Engineer: The surface our binder covers is a face of beta strands, with nonpolar side chains among histidines and acidic residues. It belongs to the C-terminal cupin domain of a bacterial type II phosphomannose isomerase.

The target: MDSGRRDRHHARRIPHTRPPLNREDTNRAGTRERGDRPWGYYLVLYEEEGCKVKRFLVRPGKRLSLQRHKYRAEHWHLVRGDALVTRDGEEIRMQAGQSLDIPLGAVHRIENVGQEDVVVIEVQSGTYLGEDDIERFEDDFGRV

The starting 71-residue minibinder: DDDDEDEGGVVTEEDVAAAEARVRFMQLVIFVILKAGLGPRTARSLLRSAARRLAKAQRRLARLRRRLRQQ

Predicted starting complex, target first:
Amino acid sequence: MDSGRRDRHHARRIPHTRPPLNREDTNRAGTRERGDRPWGYYLVLYEEEGCKVKRFLVRPGKRLSLQRHKYRAEHWHLVRGDALVTRDGEEIRMQAGQSLDIPLGAVHRIENVGQEDVVVIEVQSGTYLGEDDIERFEDDFGRV
Amino acid sequence: DDDDEDEGGVVTEEDVAAAEARVRFMQLVIFVILKAGLGPRTARSLLRSAARRLAKAQRRLARLRRRLRQQ
Repeated sequence: MDSGRRDRHHARRIPHTRPPLNREDTNRAGTRERGDRPWGYYLVLYEEEGCKVKRFLVRPGKRLSLQRHKYRAEHWHLVRGDALVTRDGEEIRMQAGQSLDIPLGAVHRIENVGQEDVVVIEVQSGTYLGEDDIERFEDDFGRV
Repeated sequence: DDDDEDEGGVVTEEDVAAAEARVRFMQLVIFVILKAGLGPRTARSLLRSAARRLAKAQRRLARLRRRLRQQ
């Protein structure tokens, strides 16, 4: 019953195949949780107990809050764009094809320092993967 | 990205356990990529990077286990 738990075939009694508007012809693949943010958005691509995969997009000139998570670690793979990552005070430039780990409790942020969208595949692992597991320290958008 | 700075220090059981957890985390990353429905080009790029990182984590774990035995 947890909102983060998916049956992989949720809503499968409703076969909403829509070939012209949807590349995914099954409810399993076409139903994705999306979170809109001032910096861009994310999509949840996969969930199971203890693990979540997200694709997030950061628009040029935007950055996420400086943040940490109490219950999860993350693995980031940069698909596209040019990013500056802060991790526990270290600044790390990332280009497409590079990856970075965010250990449990690490204070981190990603900034799009290029002219195209930054796109990241994020694998989360932990005992609790709710979106409310976040502590923000600095935020361009007033959410601290 | 394997900037562990514990050279010369005493290795503890907790250090080894943390290194073991890092190996399991990278193994999980590789496993779930195949389930996430990524395009083949993105999946290949991510898998290649994750495989390199797993190998580094495994080498570090082996070093820490050796040092723990030798103390």

Analyst: Two binder helices and their connecting loop lie against that face. All structures and binding outcomes here are computed, not measured.

Engineer: The first round is L28K, in helix 1, where leucine rests on target C51. Is predicted binding worse or better?

Analyst: Better, so this becomes the working design, the base for further mutations. Lysine also rests on C51, so that contact alone doesn't explain the gain.

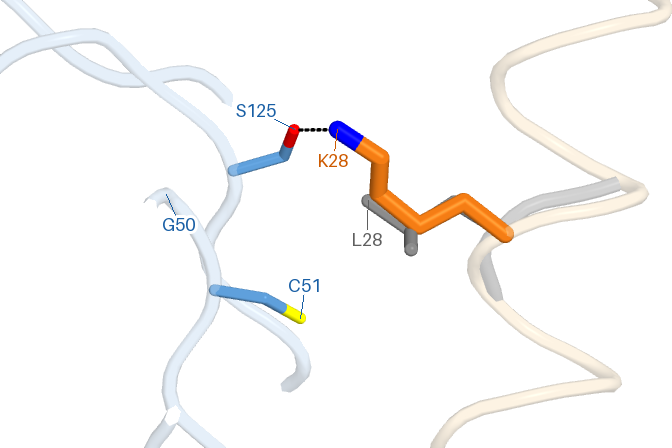
L28K, with the old side chain gray, the new one orange, and target G50, C51 and S125 blue. These views use one predicted model apiece and draw its polar contacts as dashes; the description keeps to bonds found in a majority of the models.

Engineer: In helix 2, R53 lies against target H75 and S99 and forms a salt bridge with D101. Would you expect a stronger or weaker binder with R53V?

Analyst: Weaker, so R53 stays. Valine only grazes D101, and probably lacks both the reach and the charge this site favors.

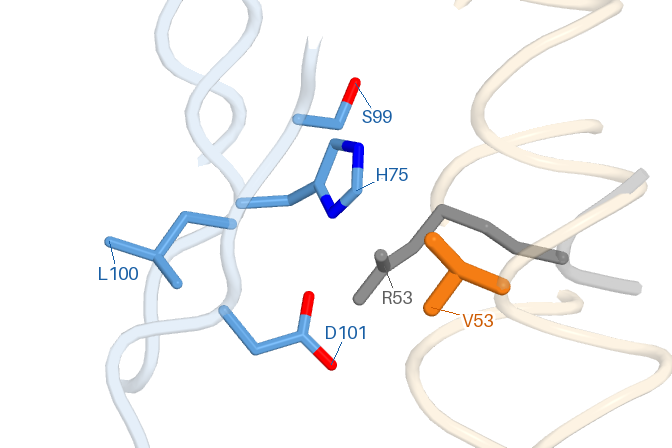
R53V beside target H75, S99 and D101.

Engineer: F31, in helix 1, has no lasting target contact. With F31R, would the modelled binder hold on more firmly?

Analyst: Yes, more firmly, and R31 is kept. It forms a salt bridge with target E48, which seems to outweigh two losses: binder K35's hydrogen bond to target Y46, and binder T42's packing against target I121.

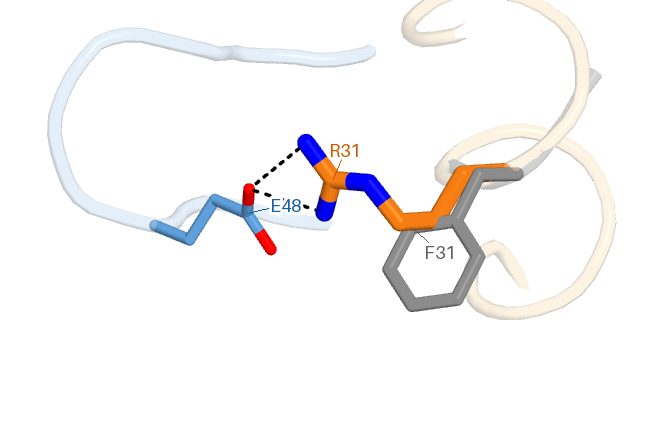
F31R beside target E48.

Engineer: F25, in helix 1, nestles against target A73, E74, H75 and S125. Is predicted binding worse or better with F25N?

Analyst: Worse, so F25 stays. Asparagine just brushes S125, the binder shifts, and its V29 leaves target H75. A small polar group apparently cannot replace the ring's broad packing.

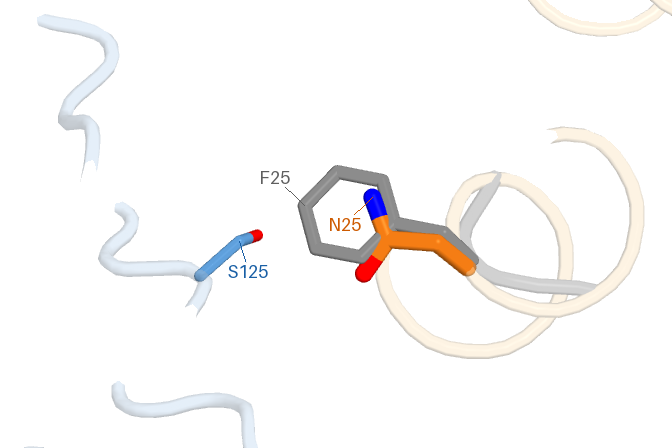
F25N near target S125, with the old binder laid onto the new pose.

Engineer: If F25Y replaced that same phenylalanine, would you expect a stronger or weaker binder?

Analyst: Much weaker, and it is dropped. Of those four target residues, tyrosine keeps only S125, and binder V29 loses target V123. The site may have no room for the added hydroxyl.

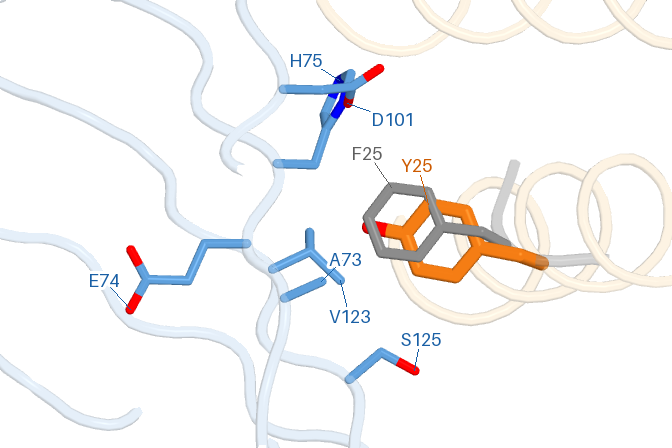
F25Y among target A73, E74, H75 and S125.

Engineer: T42, in helix 2, now skims target V79 and I121. Would T42F give a firmer predicted hold?

Analyst: No, a looser one, so T42 remains. Phenylalanine packs against V79, and binder A36 gains target Y46, so the contacts don't account for the decline.

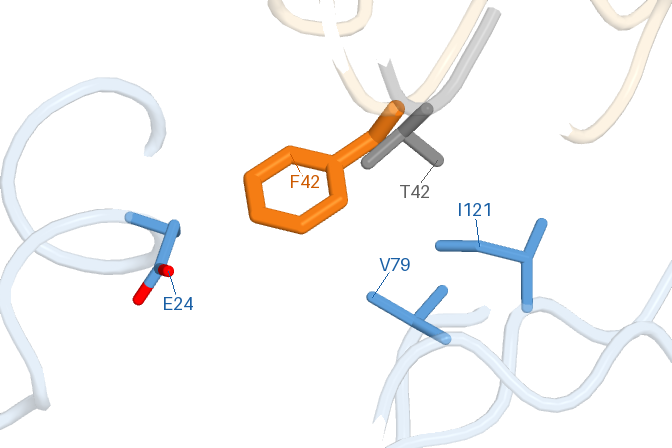
T42F near target V79 and I121.

Engineer: V32, in helix 1, sits among target Y46, C51, V53 and V123, while the binder's loop residue L38 meets target I121. Is predicted binding worse or better with V32R and L38V together?

Analyst: Far worse, and neither is kept. The binder can no longer be placed reliably. Burying a charge in a largely nonpolar patch is a plausible cause, but the shorter loop side chain may contribute.

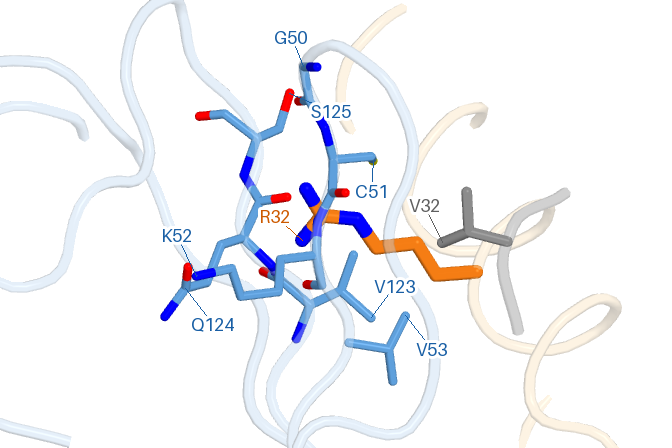
V32R laid onto the earlier design's pose, near target C51, V53 and V123.

Engineer: The binder's terminal D1 has no regular partner, while V29, in helix 1, contacts target H75 and V123. Would you expect D1N with V29W to be stronger or weaker?

Analyst: Much weaker, so both are dropped. N1 stays free and tryptophan keeps valine's partners, but binder F25 loses target A73 and E74. The bulky ring may displace its neighbor, though this round doesn't separate the mutations.

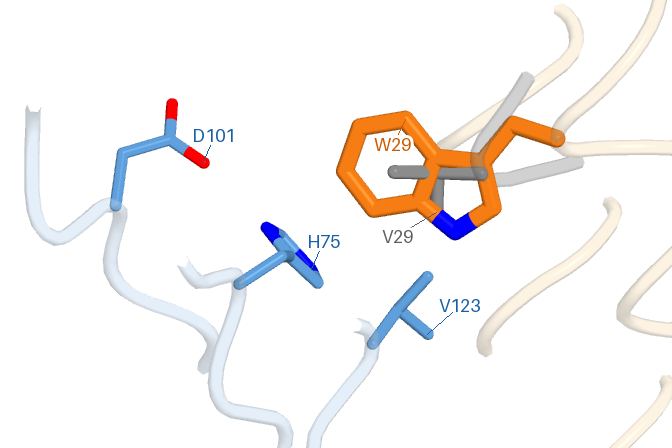
V29W beside target H75, D101 and V123.

Engineer: L46, in helix 2, leans on target H77 and I121. With L46D, would the modelled binder hold on more firmly?

Analyst: No, far less firmly, so L46 stays. No dependable bound arrangement emerges. Aspartate probably forfeits the nonpolar packing and is costly to strip of water.

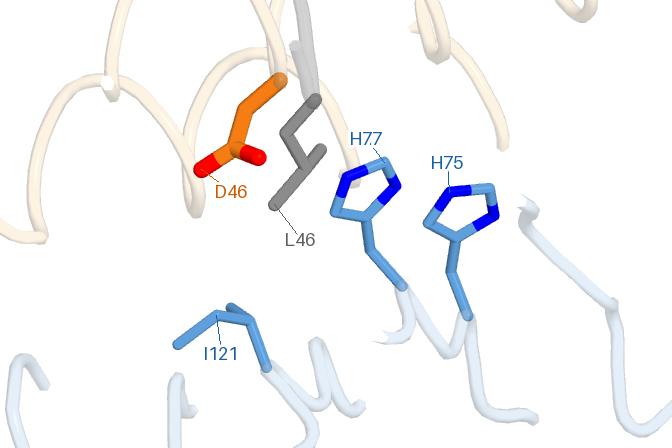
L46D laid onto the earlier design's pose, near target H75, H77 and I121.

Engineer: In helix 1, K35 touches target Y46 and pairs with E48, and binder A36 meets target V53. Is predicted binding worse or better with K35Q plus A36G?

Analyst: Worse, and neither carries forward. Glutamine keeps target Y46 without the salt bridge, and glycine makes no stable contact. Either loss could matter, as could glycine's tendency to loosen helices.

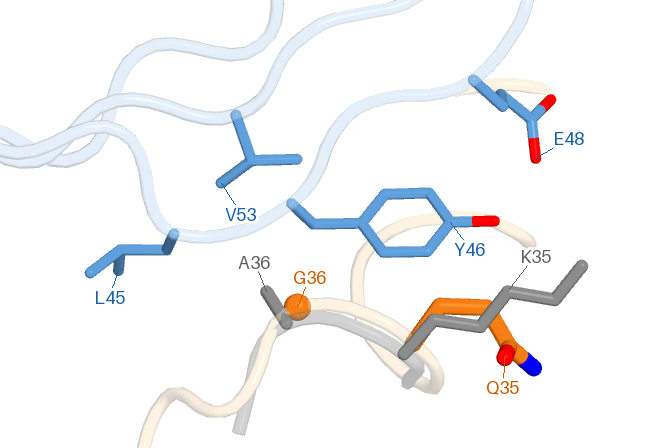
K35Q and A36G near target Y46, E48 and V53.

Engineer: Binder V32 contacts target Y46, C51, V53 and V123, and binder L46 contacts target H77 and I121. Would you expect V32H with L46F to be stronger or weaker?

Analyst: Weaker, so the working design stands. Histidine hydrogen-bonds to target E48 but retains only C51 for packing, while phenylalanine adds target H75 and V123. Lost packing at binder position 32 may be responsible, though neither mutation is isolated.

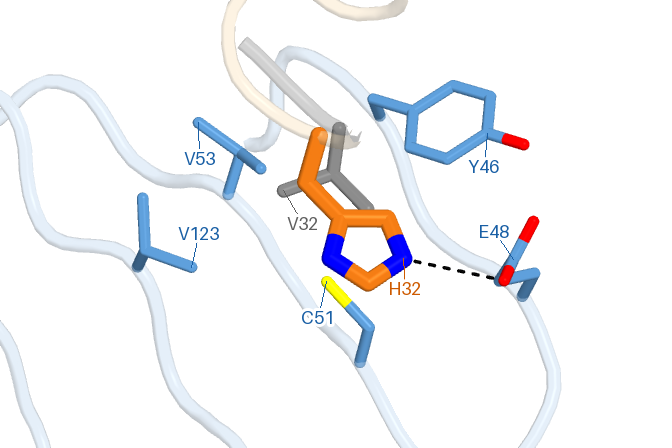
V32H among target Y46, E48, C51, V53 and V123.

Engineer: M26, in helix 1, lightly brushes target H75 and D101. Would M26L give a firmer predicted hold?

Analyst: No, about the same, and M26 stays. Leucine finds no consistent partner, and binder R53 loses its salt bridge to D101. The methionine seems to contribute little.

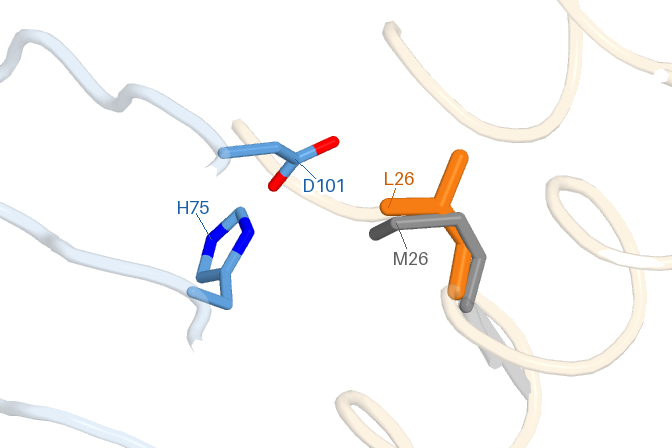
M26L near target H75 and D101.

Engineer: Also in helix 1, R22 forms a salt bridge with target D101, while K28 touches target C51 and hydrogen-bonds to S125. Is predicted binding worse or better with R22Y and K28L?

Analyst: Better, and both enter the working design. Tyrosine packs against D101 and hydrogen-bonds to it, while leucine keeps C51. Since lysine beat leucine earlier, tyrosine is a plausible source of the gain, but only the pair can be credited.

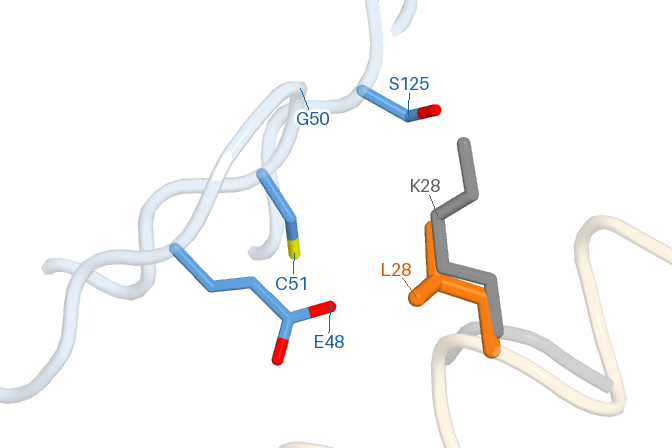
K28L near target E48, C51 and S125.

Engineer: The binder's restored L28 rests on target C51. If L28Y were made, would you expect a stronger or weaker binder?

Analyst: Much weaker, so it is dropped. Tyrosine keeps C51 and hydrogen-bonds to target E48, but binder F25 loses target E74 and S125, and binder V29 loses target V123. The ring likely pries those neighbors away.

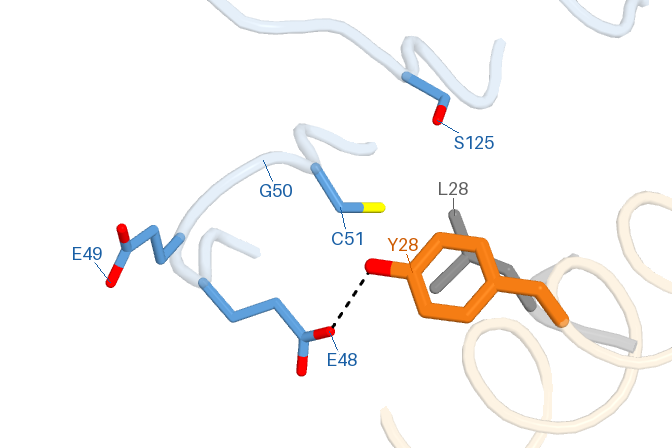
L28Y near target E48, C51 and S125.

Engineer: A36, in helix 1, now fits against target L45 and V53. With A36F, would the modelled binder hold on more firmly?

Analyst: No, less firmly, so A36 stays. Phenylalanine adds target Y46, but binder V32 loses target V53 and V123. The extra bulk seems to lift the helix off that patch.

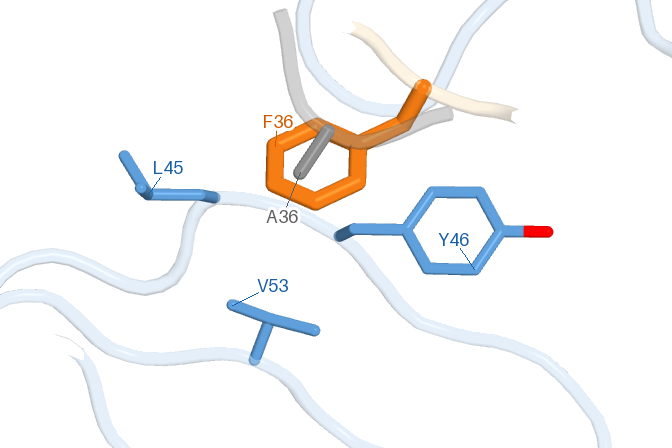
A36F near target L45, Y46 and V53, with the old binder laid onto the new pose.

Engineer: Binder V29 still contacts target H75 and V123. Is predicted binding worse or better with V29W alone?

Analyst: Far worse, and V29 stays. The prediction cannot settle on a placement, suggesting that tryptophan is too large here. That could also explain the earlier result with D1N.

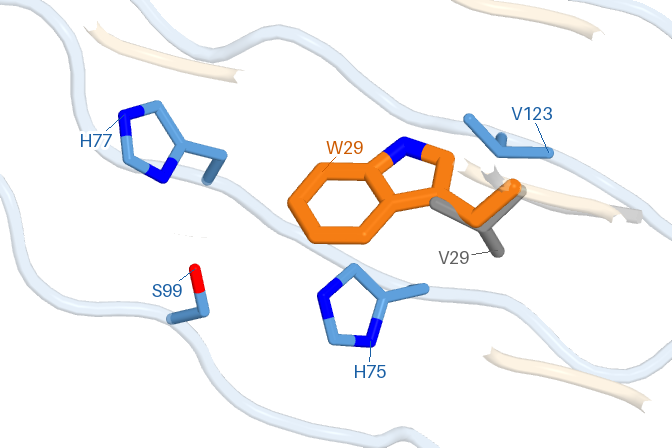
V29W among target H75, H77, S99 and V123.

Engineer: And if L28S replaced the binder leucine lying on target C51, would you expect stronger or weaker binding?

Analyst: Neither; it is comparable, and L28 remains. Serine scarcely reaches C51, but binder F25 regains target A73 and binder K35 pairs with target E48 again, perhaps compensating.

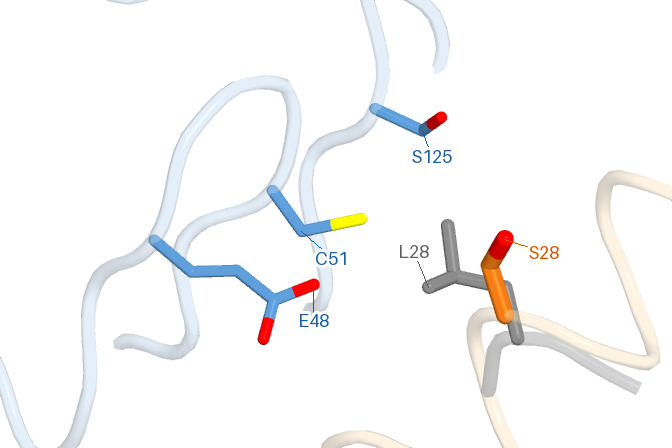
L28S near target E48, C51 and S125.

Engineer: Which design comes out best overall?

Analyst: The one carrying R22Y and F31R, with position 28 back at leucine. It is predicted to bind far better than the start, with a confidently modelled interface.

Its sequence: DDDDEDEGGVVTEEDVAAAEAYVRFMQLVIRVILKAGLGPRTARSLLRSAARRLAKAQRRLARLRRRLRQQ

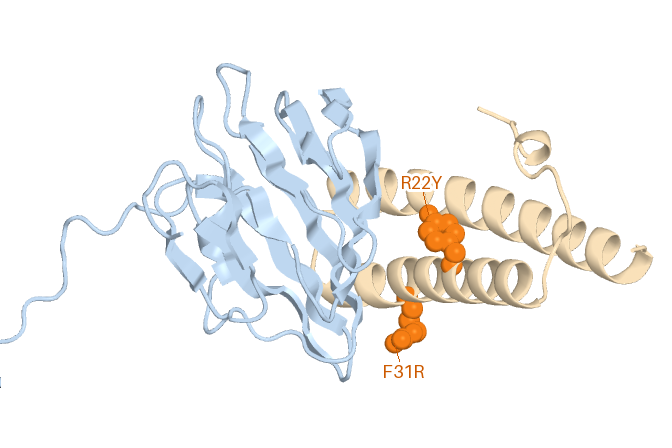
The final complex, target pale blue and binder pale orange, with the R22Y and F31R side chains as orange spheres.

Engineer: What does this target want from a binder?

Analyst: The predictions favor a closely fitted nonpolar core. That means phenylalanine at binder position 25 against target E74, H75 and S125, compact valine at 29 against target H75 and V123, and leucine at 46 against target H77 and I121. Small alanine suits binder position 36. Valine at 32 also looks central, though it changes only alongside other mutations.

Around that core, they favor partners for the target's acidic residues: binder R31 for E48, and binder R53 and probably Y22 for D101. Binder position 28 accepts lysine, leucine or serine.

They disfavor aspartate at binder position 46, polar groups at 25, a short nonpolar side chain at 53, and aromatic rings at 28, 29, 36 or 42. An added contact seems a poor trade when it disturbs the packing of binder F25, V29 or V32.